# Tuning a minibinder against L-asparaginase 1

Our target, L-asparaginase 1: MMVDSLEMTDEDRELIVHQCNNADEDKIVITHGTDTMSETAAILAKKVKGKTVVLTGAMIPIKFGSSDGLFNLGSALAFAQTLPPGVYVAMNGRYFNALNVRKNKQTGMFEEIN

Our starting binder, 94 residues long: NNNIRIIFLDPGQFVGIKRKDLPKLSGIEPYLEIVVRDGKIVARQKRVKDKKSKKYKKRNKDLEEFLKLMVETVKAVVGGIEEVEFIYEEIEPQ

The predicted pose of the binder on its target:
């Protein structure tokens, strides 16, 4: 699935749900565009069962020298290996419950809703 | 057990490959996927079948280099990896 996250539909997100539920692995890491990551995370939190799913991405793409992408992938893998079943967002050294996270459009940072 | 699947949904934003430079796919399968099972990594890349387009050849090569980098990252973070296999699946362009 090679879809720009800004153009991702509810049908596309349902396909991601299906892929997660059918995976043989109980730990799943997904790289996703950051602008709509919380939308996908929330849907997965409601519909994926029995898996630890961690979504991550990059604010600065990996090909650039100051990228956060490799750090975020490494952190997401560490969280996936340690967190209980559930859906999470892992960005910039922190993790969030998928139903309590948003990207602040003014700062570009991920934060809890509450 | 540390059986993990890594699904790369938007390599444009994650890697920096422009969306217009990526060939279109159909279906739900990702271009790039890494599966860790029982100390083995299986890394999979879907490649657009291309006899004469330099654009697709470059994109397939760029994705291959990215996948190799991701495998090294997975090896560094997930201990006990004893075997790595790369699988390249050719598909028709849409």
């Amino acid at each position: 699935m090679m879809v720009d996250s800004l153009e991702m539909t509810d049908e596309d997100r349902e396909l991601i749900v299906h892929q997660c539920n059918n995976a043989d692995e109980d730990k799943i890491v997904i790289t996703h565009g950051t602008d709509t990551m919380s939308e996908t995370a929330a849907i997965l939190a409601k519909k994926v069962k029995g898996k630890t799913v961690v979504l991550t991405g990059a604010m600065i793409p990996i090909k650039f020298g100051s990228s956060d992408g490799l750090f975020n992938l490494g952190s997401a893998l560490a969280f996936a290996q340690t967190l209980p079943p559930g859906v999470y967002v892992a960005m910039n050294g922190r993790y969030f419950n998928a139903l309590n996270v948003r990207k602040n459009k003014q700062t570009g940072m991920f934060e809890e809703i509450n | 057990n540390n059986n993990i699947r890594i699904i790369f949904l938007d390599p444009g934003q994650f890697v920096g490959i422009k969306r217009k430079d990526l060939p279109k796919l159909s279906g739900i399968e990702p271009y790039l996927e890494i599966v860790v099972r029982d100390g083995k990594i299986v890394a999979r890349q879907k490649r657009v079948k291309d006899k004469k387009s330099k654009k697709y050849k470059k994109r397939n090569k760029d994705l291959e280099e990215f996948l190799k980098l991701m495998v090294e990252t997975v090896k560094a973070v997930v201990g006990g990896i004893e075997e790595v296999e790369f699988i390249y699946e050719e598909i028709e362009p849409q």

Let's begin at the site. The binder's first strand paired, backbone to backbone, with target K27, V29 and T31. Beside it, binder F14 nestled among target T31, G57, A58, I62 and G69, and the binder's second helix covered a hydrophobic surface formed by target I62, L70, L73 and L77. Binder loops met the target's N-terminus, while binder R5 and R37 formed salt bridges with target E25.

All the structures and binding effects here came from computational prediction, not from laboratory tests. Each mutant was made from the running best, initially the starting design, and mutations always refer to the binder.

## I7L and L9E

The mutant carrying I7L and L9E came out level with the start in the prediction, and was set aside. Both positions lay in the first strand and kept their backbone hydrogen bonds. The new leucine rested against target Q19, I28 and I30. The glutamate, despite its charge, still met target I16 and I30, perhaps through the nonpolar stem of its side chain.

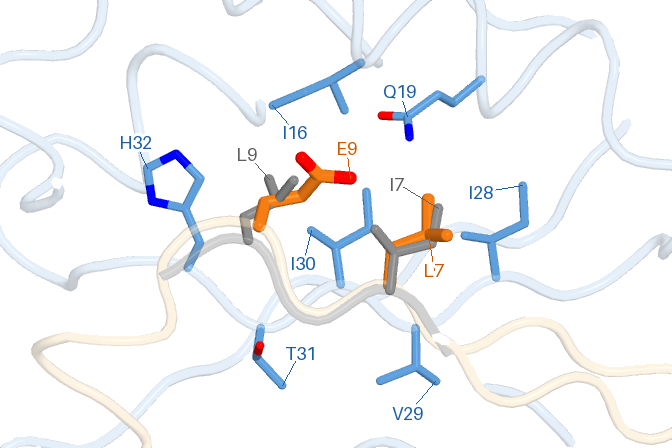
L9E and I7L, with old side chains in gray, new ones in orange and target residues, including I16, Q19 and I30, in blue. Only one of the repeated predictions is pictured each time, with dashes for its possible hydrogen bonds; the description keeps to bonds found in a majority of the models.

## E33D and V35L

With E33D and V35L, the prediction stayed about the same, so neither was kept. Both sat in the second strand. Position 33 had no lasting contact with the target as either acid, and leucine at 35, although larger than valine, only grazed target E25, where the valine had rested.

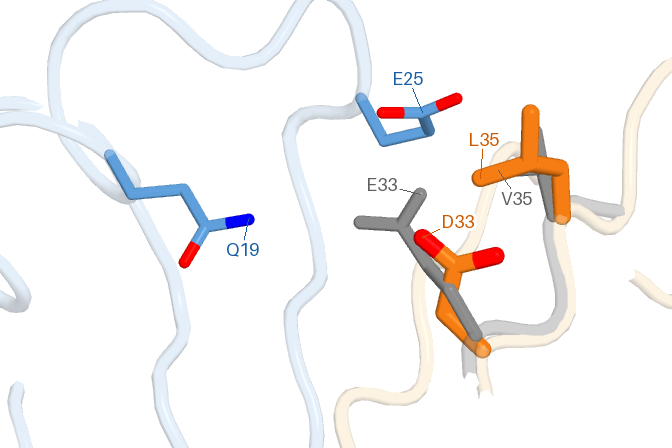
V35L and E33D with target Q19 and E25.

## N3D and L25F

Pairing N3D with L25F gave a predicted tie, leaving the start as the running best. Aspartate in the first strand lay against target E25 as asparagine had, with no evident penalty for neighbouring acids. The phenylalanine, in a loop, found no steady partner on the target, just like the leucine before it.

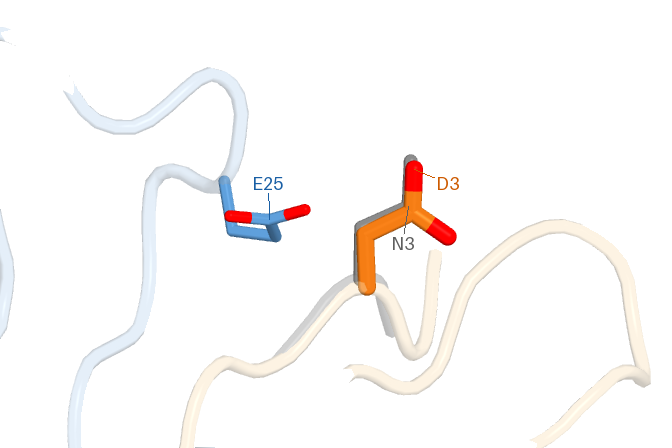
N3D beside target E25.

## P11L and E33A

The P11L and E33A mutant came out ahead in the prediction and became the running best. Leucine in the first helix actually touched target M2 less than proline had, and position 33 still made no steady contact, so the local contacts don't explain the gain. Elsewhere, binder I4 reached target L77, and binder I7 reached target I28 and I30. Perhaps the first strand settled more snugly, but we can't credit either mutation alone. Both were carried forward.

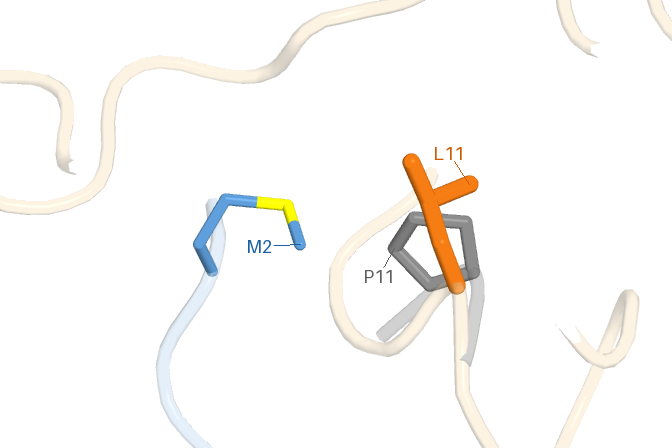
P11L beside target M2.

## I6V and V74Q

Together, I6V and V74Q came out behind in the prediction and were dropped. Valine, a carbon shorter than isoleucine, kept the first strand's contact with target V29 but no longer reached target L77. Glutamine in the second helix now pressed against that leucine, which binder V74 had only brushed. A polar amide may suit this greasy surface poorly, though the pairing left the cause open.

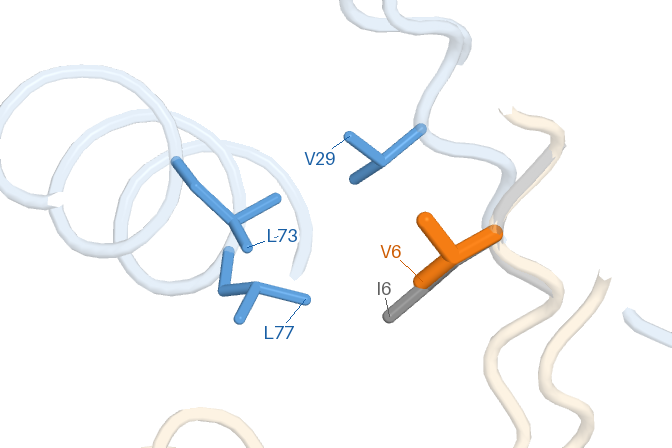
I6V with target V29, L73 and L77.

## I7L and L69F

The prediction put I7L with L69F on a par with the running best, which stayed in place. Leucine at 7 preserved the strand pairing and the contact with target I30, but gave up target Q19 and I28. In the second helix, phenylalanine spanned target I62 and L70, where leucine had met only L70. Gains and losses may have cancelled.

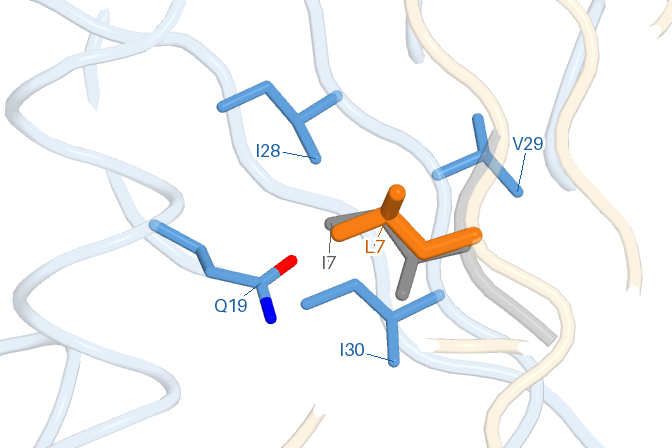
I7L with target Q19, I28, V29 and I30.

## R19D and R37K

R19D and R37K left the prediction essentially unchanged and weren't retained. Loop position 19 still touched target M2 after its charge was reversed. In the second strand, lysine failed to keep the arginine's salt bridge with target E25. That bridge seemed dispensable, possibly because binder R5 also paired with this glutamate.

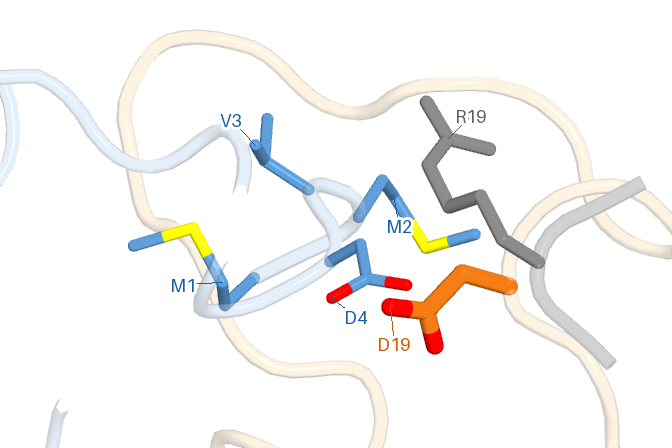
R19D with target M1, M2, V3 and D4.

## L9M and L69M

Two methionines, L9M and L69M, came out even in the prediction and went no further. The flexible chain at 9 kept target I16 and I30, let go of target M1, and reached target M8 and H32. The one at 69 added target I62 to L70. Notice that touching more residues didn't by itself improve the design.

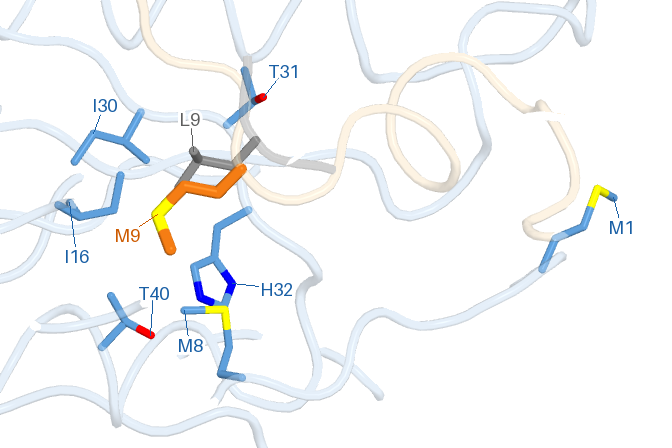
L9M with target residues including M8, I16, I30 and H32.

## N3G and L69F

Combining N3G with L69F moved the prediction neither ahead nor behind, so the running best stood. Glycine lost the contact with target E25, but its backbone still bonded to target K27 and also found target D26. This suggests that the asparagine side chain wasn't essential. Phenylalanine at 69 again covered target I62 and L70 with no net benefit.

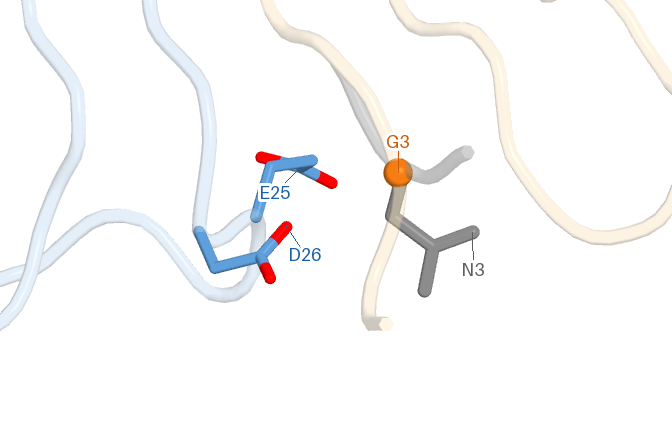
N3G with target E25 and D26.

## R19G and L22M

The R19G and L22M mutant roughly matched the running best in the prediction and wasn't adopted. Both loop residues had leaned on target M2, and both replacements only skimmed it. A close fit between this loop and the target's N-terminus apparently mattered little, or a new hydrogen bond from binder D10 to target S5 compensated.

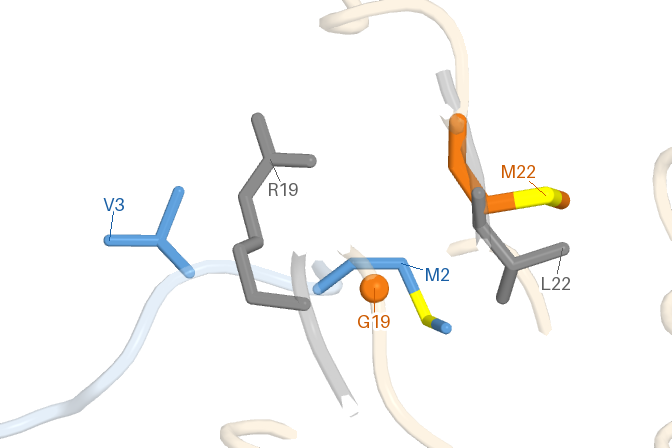
R19G and L22M with target M2 and V3.

## I4Y and V78T

I4Y with V78T fell behind in the prediction and was discarded. The first-strand isoleucine had fitted among target K27, L77 and Q81, whereas tyrosine met only K27 and L77. Threonine, just past the second helix, lost valine's faint touch on target Q81, and binder N2 lost its hydrogen bond there too. The bulky ring may have fitted this corner badly, though V78T could share the blame.

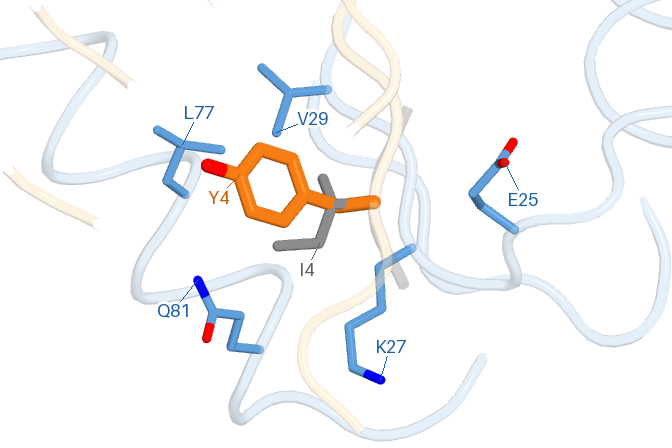
I4Y with target residues including K27, L77 and Q81.

## N2Q and I4E

For N2Q and I4E, the predicted result was a draw, and neither was kept. Glutamine near the binder's N-terminus gave up the contacts with target K27 and Q81. Glutamate at 4 lost the isoleucine's packing but made its own hydrogen bond to target Q81. A polar side chain could evidently be accommodated here, perhaps because it found a partner.

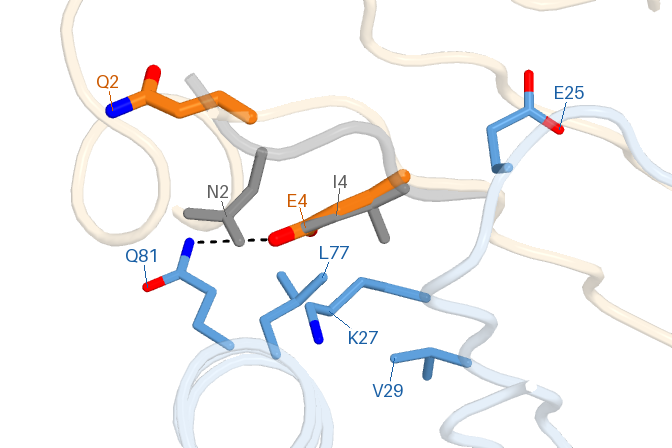
I4E and N2Q with target residues including K27, L77 and Q81.

## I6V and F66Y

I6V, now joined by F66Y, came out ahead in the prediction, and both entered the running best. Valine again held target V29 and released target L77. In the second helix, tyrosine kept phenylalanine's contact with target I62 and extended to target K63, plausibly because a ring with a polar tip suits a hydrophobic patch bordered by lysine. Farther off, binder L11 gained a backbone hydrogen bond to target M1, and binder R19 a salt bridge with target D4. Since I6V had now appeared in both a loss and a gain, its companion probably made the difference.

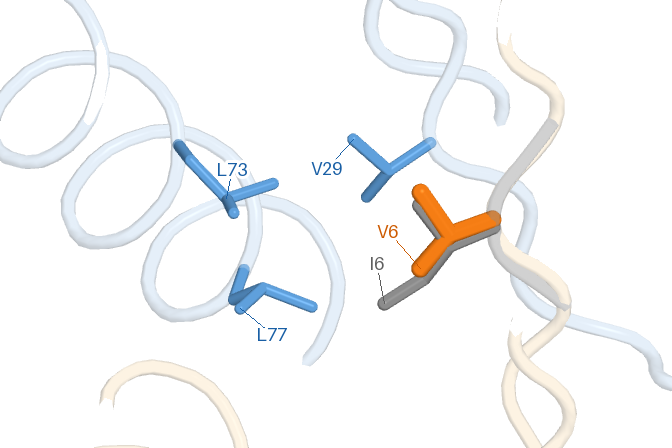
I6V alongside target V29, L73 and L77.

## F8S and D10R

The prediction placed F8S and D10R behind the new running best, so they were rejected. Serine hydrogen-bonded to target T31, where the first-strand phenylalanine had lain. Arginine in the following loop removed a like-charge pairing with target D4 and formed a salt bridge with target D12. That sounds attractive, but the aspartate's hydrogen bonds to target S5 disappeared, as did both positions' backbone bonds to target M1. The new polar contacts presumably couldn't repay those losses.

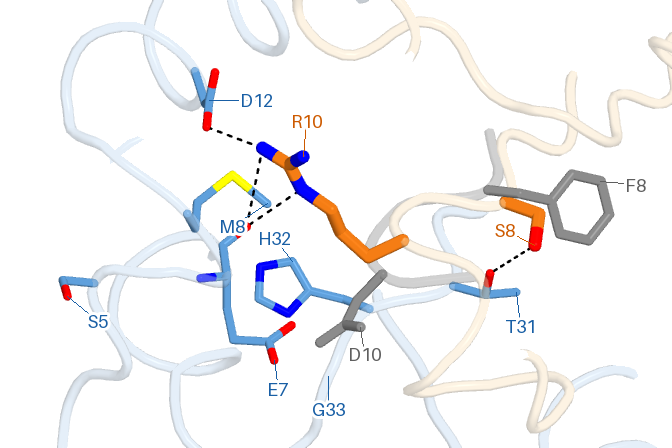
D10R and F8S with target residues including S5, D12 and T31.

## Q13T and T73R

Q13T plus T73R came out behind in the prediction and wasn't carried on. In the first helix, position 13 traded target G33 for A58 and P61. In the second, arginine kept target L73 and added target G74, bringing a charge onto a nonpolar surface. That may have been costly, as may the loss of backbone bonds from binder F8 and D10 to target M1.

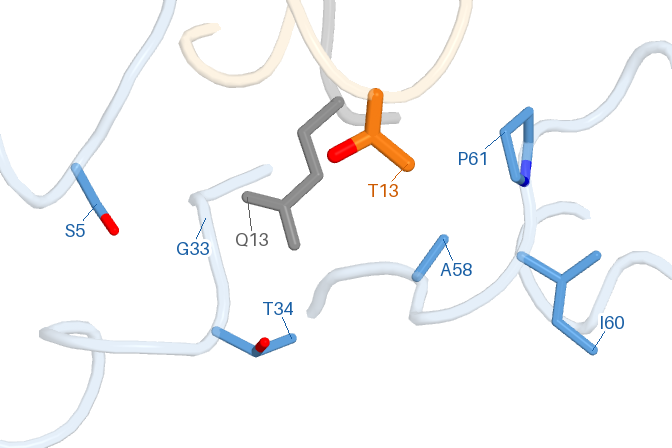
Q13T with target residues including G33, A58 and P61.

## I4K and R19Q

With I4K and R19Q, the design came out far behind in the prediction and was abandoned. Lysine left target K27 and L77 and scarcely reached target Q81, while glutamine lost the salt bridge with target D4. Position 19 had tolerated aspartate and glycine, which points toward I4K, although those mutants were made from a design lacking that bridge. Repulsion from target K27 could explain why lysine fared so much worse than glutamate at position 4.

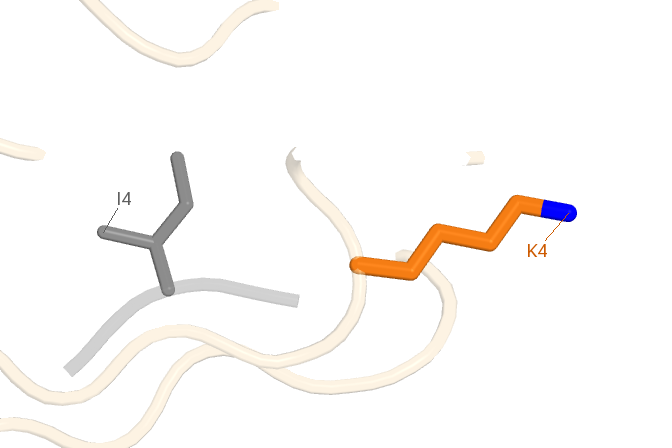
I4K, with the old binder laid onto the new pose and no target residue near enough to draw.

## N3D and I4V

The N3D and I4V mutant landed behind in the prediction, leaving the running best unchanged. Valine kept target K27, L77 and Q81 and even added target I28 and V29. But aspartate lost the backbone bond to target K27 and most of the contact with target E25, and binder N2 lost its hydrogen bond to target Q81. N3D had been tolerated earlier, so the strand's tip may have loosened only in this combination.

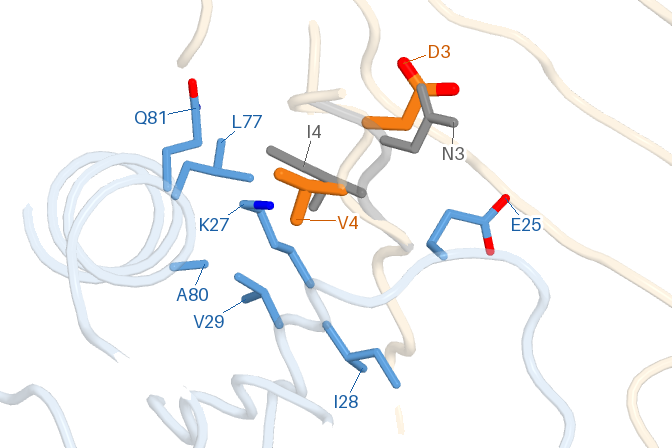
I4V and N3D with target residues including E25, K27, L77 and Q81.

## L11M and Y66F

L11M and Y66F put the design behind in the prediction, and neither stayed. Methionine lost the leucine's backbone bond to target M1 and its contact with target M2. Removing the hydroxyl at 66 preserved the contact with target I62 but forfeited target K63. This fits a useful role for tyrosine, although L11M prevents us from isolating it.

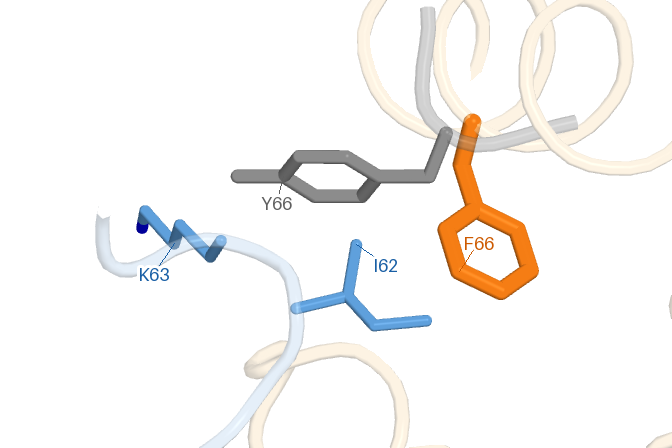
Y66F with target I62 and K63.

## N3F and I7T

N3F together with I7T came out far behind in the prediction and was dropped. Phenylalanine hardly met target E25 or K27, and the backbone bond to K27 was gone. Threonine kept the pairing with target V29 and T31 but lost the side-chain contacts with target Q19, I28 and I30, and the binder shifted on the target. A small polar residue probably covered that patch poorly, though the ring at 3 may also have disturbed the strand.

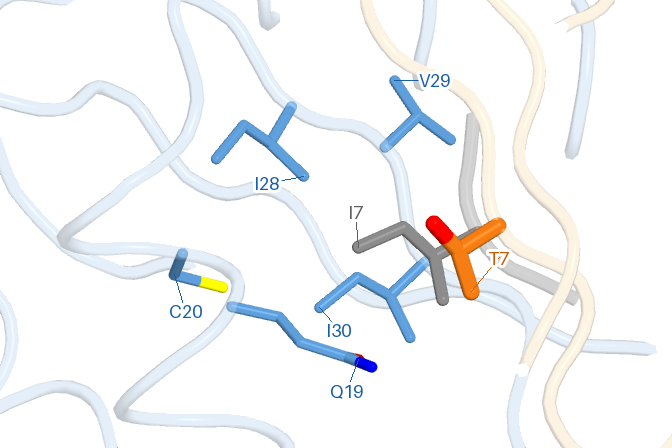
I7T with target Q19, C20, I28, V29 and I30.

## The design with I6V, P11L, E33A and F66Y

The overall best carried these four mutations. It came out ahead of the start in the prediction, and its interface was modelled with confidence.

Its sequence: NNNIRVIFLDLGQFVGIKRKDLPKLSGIEPYLAIVVRDGKIVARQKRVKDKKSKKYKKRNKDLEEYLKLMVETVKAVVGGIEEVEFIYEEIEPQ

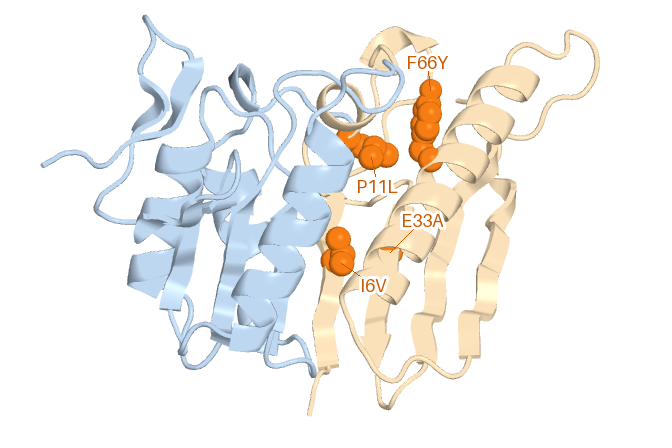
The whole final complex, with the target in pale blue, the binder in pale orange and side chains that differ from the start as orange spheres.

So what does this target want? The predictions favored a binder strand paired with target K27, V29 and T31 and supported by nonpolar side chains. At binder position 4, that meant isoleucine among target K27, L77 and Q81, although a hydrogen-bonding glutamate was tolerated. At binder position 7, it meant isoleucine or leucine against target I30. The best design also kept binder F8 against target T31, D10 bonded to target S5, and L11 at the target's N-terminus.

Around target I62, the predictions favored tyrosine at binder position 66, where it also reached target K63. Binder F14 sat in the same region, but was never varied. Binder positions 9 and 69 accepted alternatives without improving.

As for what to avoid, the largest predicted setbacks came with lysine at binder position 4 and threonine at 7. Mutants bringing arginine to 73 or glutamine to 74, against the target's hydrophobic helix, also fell behind. All these mutations came in pairs, so each preference is an inference. Taken together, the predictions favored preserving the strand pairing and its hydrophobic support over simply adding contacts or salt bridges.